User: The target is a tautomerase enzyme from Pseudomonadota. What is its binding site like for this 64-residue minibinder?

Target sequence: MPITLTIPDGLLSPTAQAEAFAALTEAVLEVSGLNGNAFMTSNVVGSINVLPREHVLVAGKPAQAAFVELKLPEIALATPEAKRTFIEKATDVVERAAGGRLQRDHIWSNIVYAPDGAWGIAGRSYDNGDLISAITGSAA

Starting binder sequence: SDLEREHREAEKRMLKAKRAFYRYLKKTTDRNGKEYRDLAAAQQTAWIDYAKAYIAVKIERARQ

Computed backbone of the complex, before any changes:
Amino acid sequence: MPITLTIPDGLLSPTAQAEAFAALTEAVLEVSGLNGNAFMTSNVVGSINVLPREHVLVAGKPAQAAFVELKLPEIALATPEAKRTFIEKATDVVERAAGGRLQRDHIWSNIVYAPDGAWGIAGRSYDNGDLISAITGSAA
Amino acid sequence: SDLEREHREAEKRMLKAKRAFYRYLKKTTDRNGKEYRDLAAAQQTAWIDYAKAYIAVKIERARQ
């Protein structure tokens, strides 16, 4: 379940970047309600994209901004409440990591869904049933 | 069908359990207490039950 954090160079120190990404990872696991699930834990993945400052844009102009994207299979965080809870938490994480250097309304968080059968792990396509089976089979 | 009814009922239980869980997350930051663990486990169990019912309906529809 890839998390992408996109930021302009200089907004977050390397330590703040690592801490923010760890907190975003924790947010996905907590909001899913699957803390401790082995399949979920190993499959919350992602990247931190540090771009040149002139390549982070608001209204077509360079600006201090941050973008969080979470890609999910359609079975995950499926309720409006789950989506709202993640978006609020992700925004809080980034705002706190920026230490006052980023206004909250310059933080965008999106959830993007893959349709049934379009989830690949290690070269295998997982449909919704495959994912549910993998999650339930690793439940402690 | 009975499978579709079971799926709708499992969905209702899952939504109720998750609503209680998200309400707790909003009220407090305690993640180490018994109440957190009980709410987290209840919503996980309800989601697994919903997920199994979802699969059963999908298989039944594919056979028709």

Model: The site combines helices and loops, presenting hydrophobic, polar and acidic side chains to the binder's two helices. All structures and binding effects here are computed, and none has been checked by experiment.

User: What does Ile55→Asn do in the binder's second helix?

Model: It comes out far ahead in the prediction and becomes the working design. Ile55 rests against target Gly129 and Ile132, whereas Asn55 hydrogen-bonds to target Asn128, suggesting that an amide suits this polar neighbor. The binder also shifts, and its Lys18 gains a salt bridge to target Glu81.

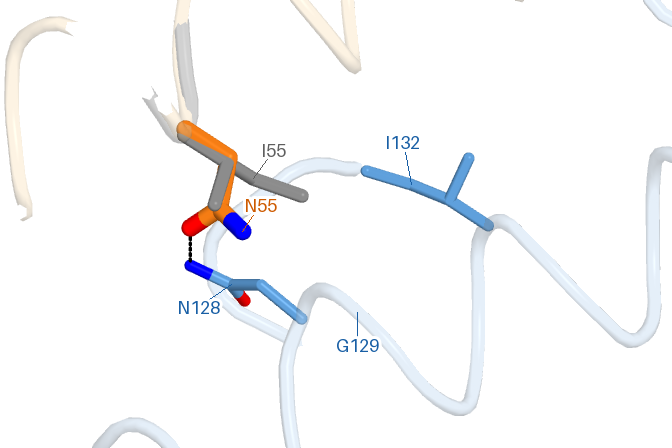
Ile55→Asn near target Asn128, Gly129 and Ile132, with the old binder overlaid on the new pose, the old side chain gray, the new orange and target residues blue. The close-ups each come from a single predicted structure, whose polar contacts are dashed; only those that persist from model to model count as bonds in the text.

User: What about Tyr36→Trp + Asn55→Phe, in the same helix?

Model: This variant is predicted to bind far more weakly. Tyr36 and Asn55 hydrogen-bond to target Asn35 and Asn128, respectively. Bulkier rings may disrupt those pairings, but the variant cannot be placed reliably, so its contacts are unknown.

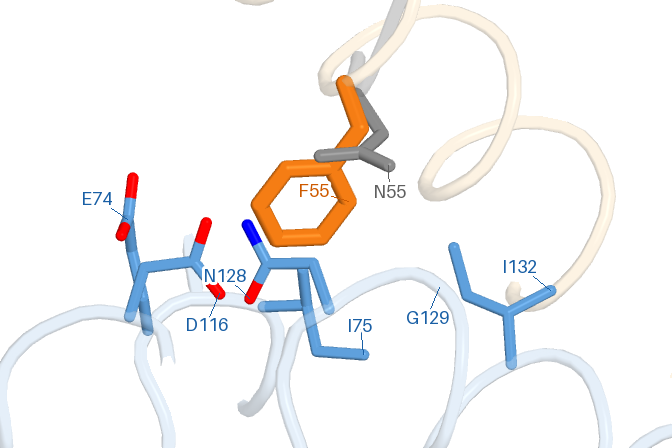
Asn55→Phe, overlaid on the earlier pose, near target Asn128, Gly129 and Ile132.

User: And Gln43→His + Trp47→Phe, midway along that helix?

Model: The pair comes out behind in the prediction. His43 still meets target Gly33. Phe47 keeps tryptophan's contacts with target Leu34 and Ile75 but loses Ile135, so the smaller ring may cover this hydrophobic patch less well.

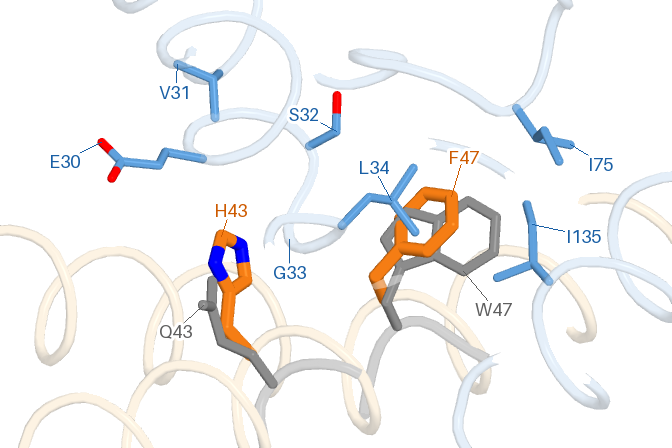
Gln43→His + Trp47→Phe beside target Gly33, Leu34, Ile75 and Ile135.

User: How does Thr45→Ser + Ala51→Ser fare?

Model: Predicted binding is much weaker. Binder position 45 has no stable target contact either way, while Ser51 loses alanine's contact with target Ile132 and the binder shifts. A hydroxyl may be poorly suited to that nonpolar surface.

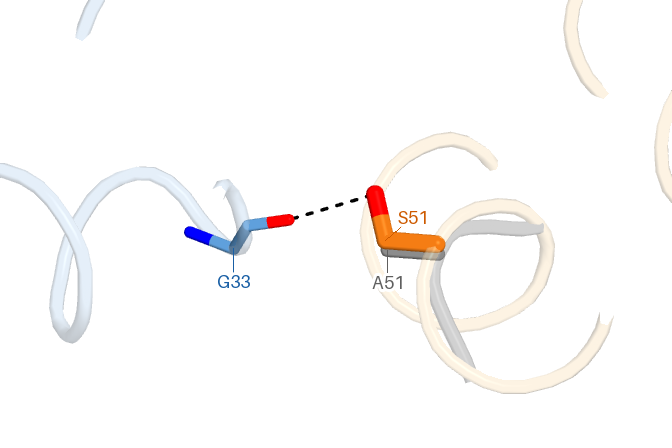
Ala51→Ser with target Gly33, the old binder overlaid on the new pose.

User: What happens with Gln44→Arg + Trp47→Leu?

Model: It falls far behind in the prediction. Gln44 hydrogen-bonds to target Asn37 and lies against Leu34 and Ala139, while Trp47 spans the hydrophobic patch. Their replacements only graze the target from a shifted position, so both edits plausibly contribute.

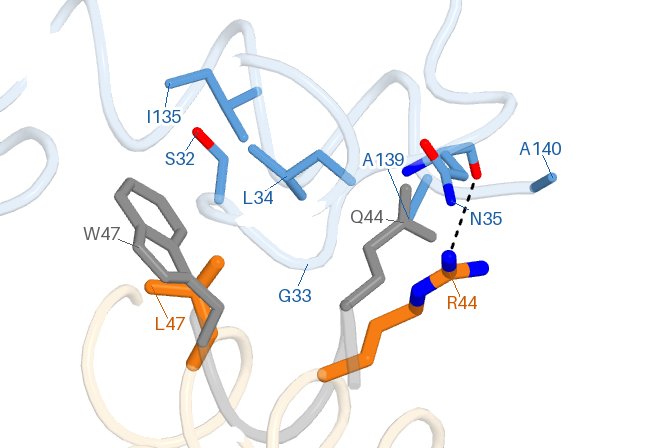
Gln44→Arg + Trp47→Leu near target Gly33, Leu34, Asn35 and Ile135.

User: And Lys27→Arg, in the first helix?

Model: The prediction is essentially level, and the working design keeps lysine. Both side chains are positive, and neither steadily engages the target.

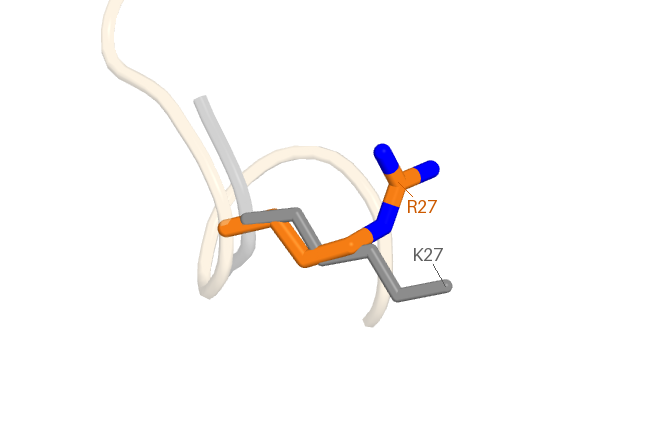
Lys27→Arg, with no target residue near enough to show.

User: What does Gln44→Lys + Trp47→Met do?

Model: This variant is expected to bind far more weakly. The binder sits differently, with Met47 against target Ile132, Ile135 and Thr136, and Lys44 just brushing Thr136. Flexible methionine may not hold the arrangement that a broad ring supports, though glutamine's hydrogen bond is also gone.

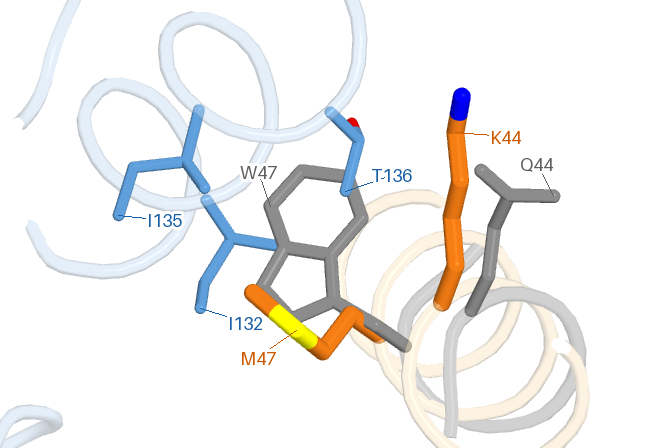
Gln44→Lys + Trp47→Met near target Ile132, Ile135 and Thr136, the old binder overlaid on the new pose.

User: How about Met14→His + Phe21→Ser, in the first helix?

Model: The prediction puts it far behind. Binder position 14 trades a faint contact with target Thr79 for one with Ser32. Phe21 leans on target Asn35, while serine makes no lasting contact, suggesting that the ring supplies useful surface.

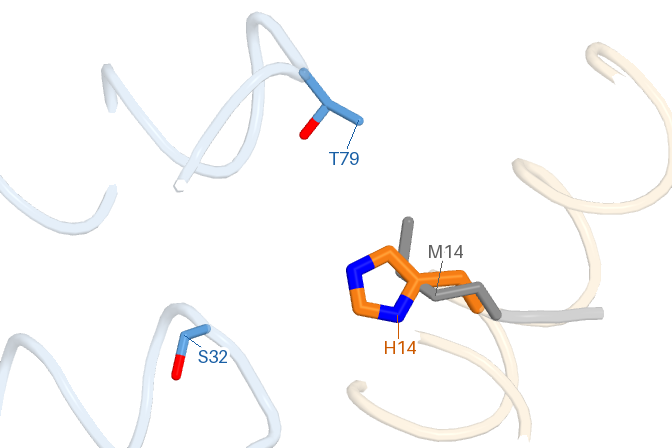
Met14→His beside target Ser32 and Thr79.

User: And Leu15→Asn + Phe21→Leu?

Model: Much weaker binding is predicted. Binder position 15 skims target Glu81 either way, but Leu21 loses the contact with target Asn35, and the salt bridge from binder Lys18 to Glu81 disappears. Hydrophobicity alone may not replace phenylalanine's reach, although neither edit is isolated.

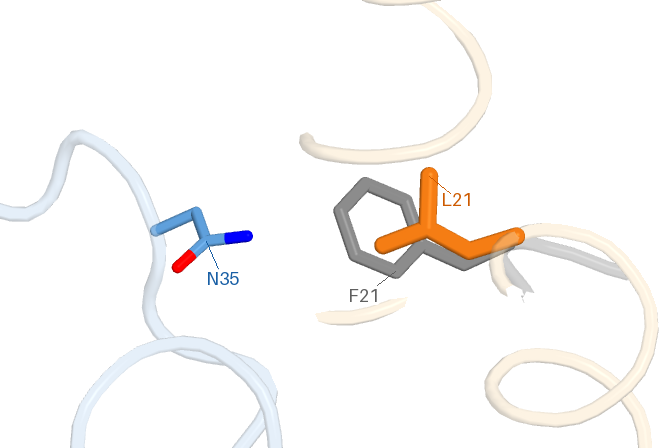
Phe21→Leu beside target Asn35.

User: What about Gln43→Leu + Trp47→Asn?

Model: It comes out far behind in the prediction. Leu43 still touches target Gly33, but Asn47 also settles there, leaving target Leu34, Ile75 and Ile135. A small polar side chain probably cannot stand in for tryptophan on that patch.

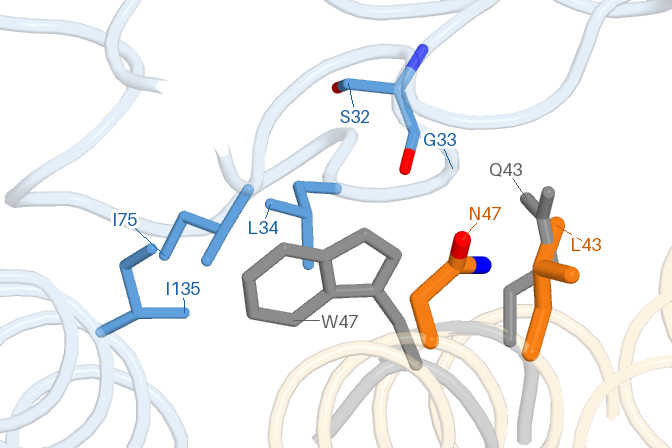
Gln43→Leu + Trp47→Asn near target Gly33, Leu34, Ile75 and Ile135.

User: What does Ala40→Ser do in the second helix?

Model: It is predicted to bind far more weakly. Alanine grazes target Asn35 and serine grazes Gly33, which hardly explains the drop. Elsewhere, binder Lys18 loses its bonds to target Val31 and Glu81 while binder Leu15 and Tyr22 gain contacts, so the effect may be indirect.

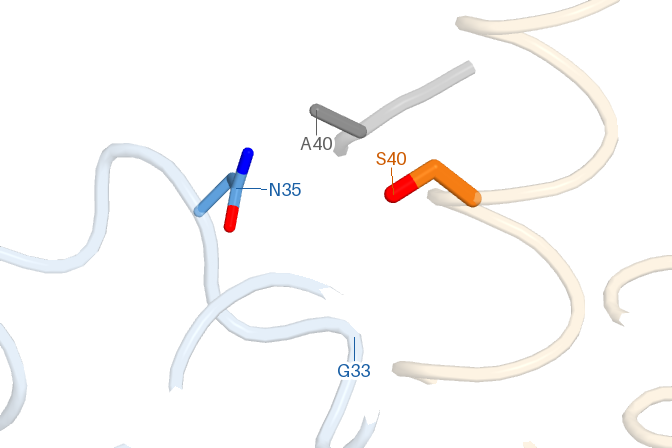
Ala40→Ser beside target Gly33 and Asn35.

User: And Lys18→Glu + Ala40→Ser, one in each helix?

Model: This pair comes out ahead in the prediction, and both edits enter the working design. Lys18 bonds to the backbone of target Val31 and to Glu81, whereas Glu18 hydrogen-bonds to target Thr79, against which binder Met14 and Leu15 now settle. Since Ser40 alone falls far behind, the gain appears to come from Glu18, whose carboxylate is a good hydrogen-bond acceptor.

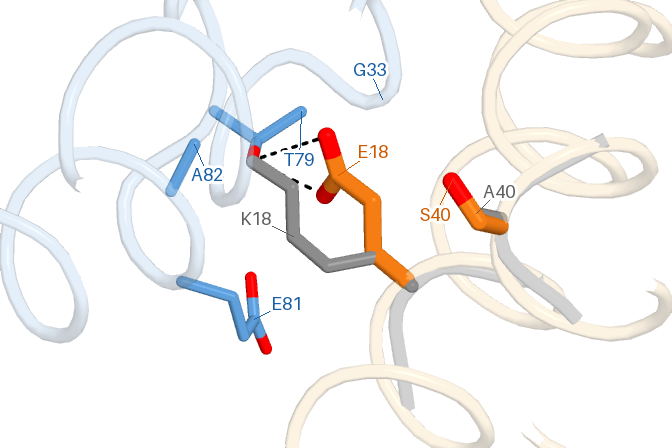
Lys18→Glu + Ala40→Ser near target Gly33, Thr79, Glu81 and Ala82, the old binder overlaid on the new pose.

User: How does Arg19→Asn + Trp47→Glu compare?

Model: It trails the working design by a wide margin in the prediction. Asn19 loses arginine's salt bridge to target Glu81. Trp47 hydrogen-bonds to the backbone of target Ile75 and covers Ile75 and Ile135, while Glu47 meets only target Ser32. Both losses probably matter.

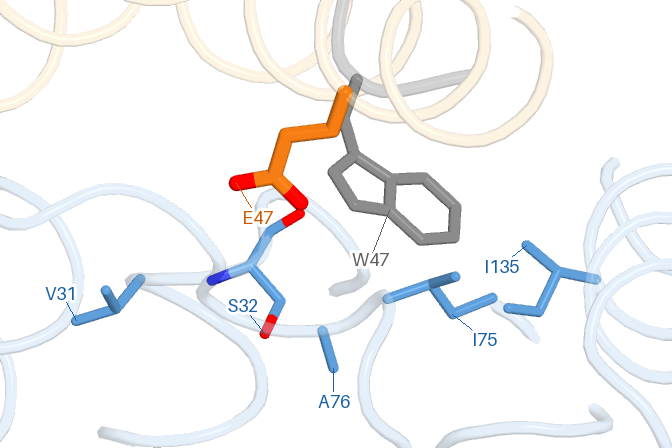
Trp47→Glu near target Ser32, Ile75 and Ile135.

User: What about Leu15→His + Tyr22→Leu, in the first helix?

Model: Modeled binding is far weaker. His15 retains little of leucine's contact with target Thr79. Leu22 still meets target Val31, Glu81 and Thr85, but loses Ala82 and has no hydroxyl to bond with the Val31 backbone. Together, these changes likely loosen this helix's hold.

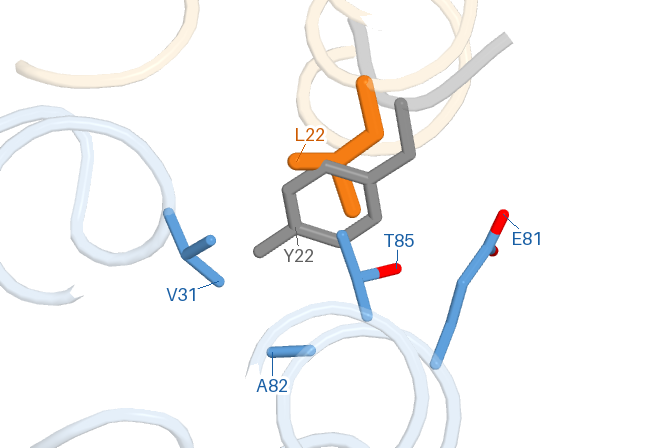
Tyr22→Leu among target Val31, Glu81, Ala82 and Thr85.

User: And Arg31→His + Ala51→Phe, in the binder's loop and second helix?

Model: The variant lands far behind in the prediction. His31 replaces arginine's salt bridge to target Glu30 with a hydrogen bond, and Phe51 adds target Ile75 and Ala78 to its contact with Ile132. The added contacts do not explain the result; lost charge pairing or crowding might.

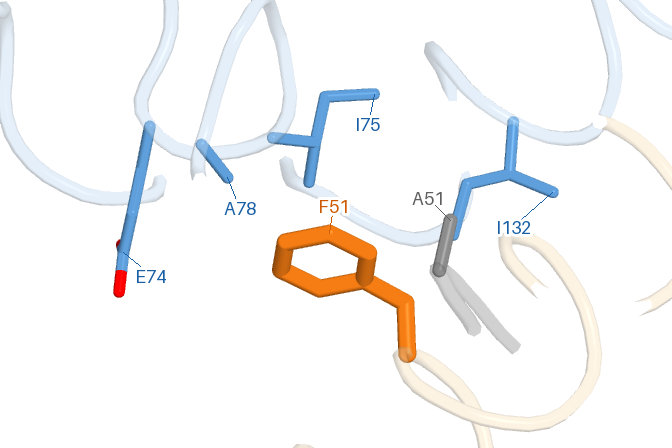
Ala51→Phe near target Glu74, Ile75, Ala78 and Ile132.

User: What happens with Tyr54→Arg + Asn55→Ala?

Model: It is predicted to bind much more weakly. Tyr54 hydrogen-bonds to target Glu74 and lies against Ile75, while arginine scarcely meets Glu74 despite its opposite charge. Ala55 loses the bond to target Asn128. Well-placed hydrogen bonds seem more useful here than added charge.

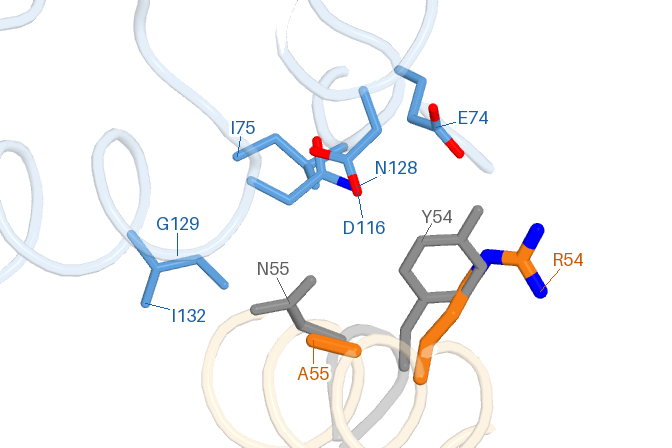
Tyr54→Arg + Asn55→Ala near target Glu74, Ile75 and Asn128.

User: How about Met14→Leu + Tyr50→Trp, one in each helix?

Model: This variant is predicted to bind more tightly and becomes the working design. Leu14 keeps methionine's contact with target Thr79. Trp50 keeps tyrosine's contact with target Ala78 and also reaches Ile75. The larger ring may bury more nonpolar surface, but the two edits' effects cannot be separated.

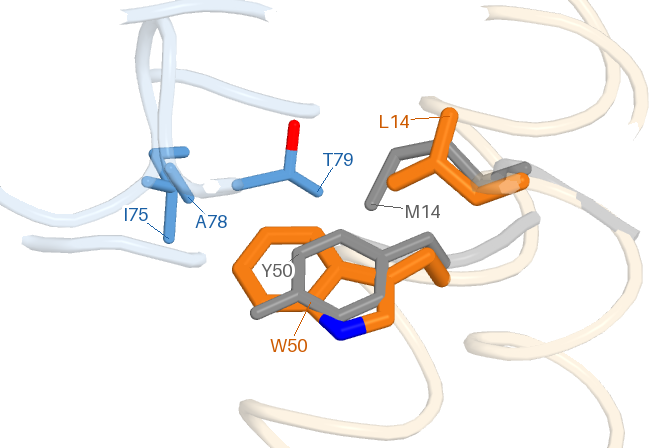
Met14→Leu + Tyr50→Trp beside target Ile75, Ala78 and Thr79.

User: Which design is best overall?

Model: The one carrying Met14→Leu + Lys18→Glu + Ala40→Ser + Tyr50→Trp + Ile55→Asn. It comes out far ahead of the start in the prediction, with a confidently modeled interface.

Its sequence: SDLEREHREAEKRLLKAERAFYRYLKKTTDRNGKEYRDLSAAQQTAWIDWAKAYNAVKIERARQ

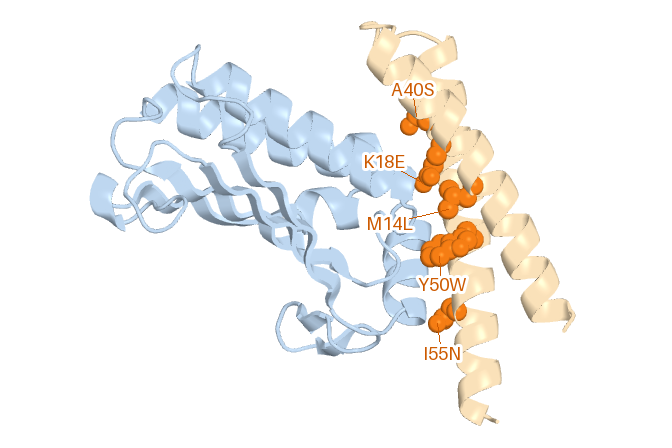
The whole final complex, with the target pale blue, the binder pale orange and side chains that differ from the start as orange spheres.

User: What does this target want from a binder?

Model: The predictions favor aromatic cover over the target's hydrophobic patch: binder Trp47 on Ile75 and Ile135, and Trp50 on Ile75 and Ala78, with small Ala51 against target Ile132. Around these, they favor hydrogen bonds from binder Glu18, Tyr22, Tyr54 and Asn55 to target Thr79, the Val31 backbone, Glu74 and Asn128, respectively. Nonpolar binder Leu14 and Leu15 meet target Thr79, while aromatic Phe21 and positive Arg31 engage target Glu30.

They disfavor variants that replace binder Trp47, remove the rings at 21, 22 or 54, or put serine or phenylalanine at 51, though all those edits come paired with others. The clearest support is for Asn55 and Glu18. Ser40 is carried along, but the predictions disfavor it on its own.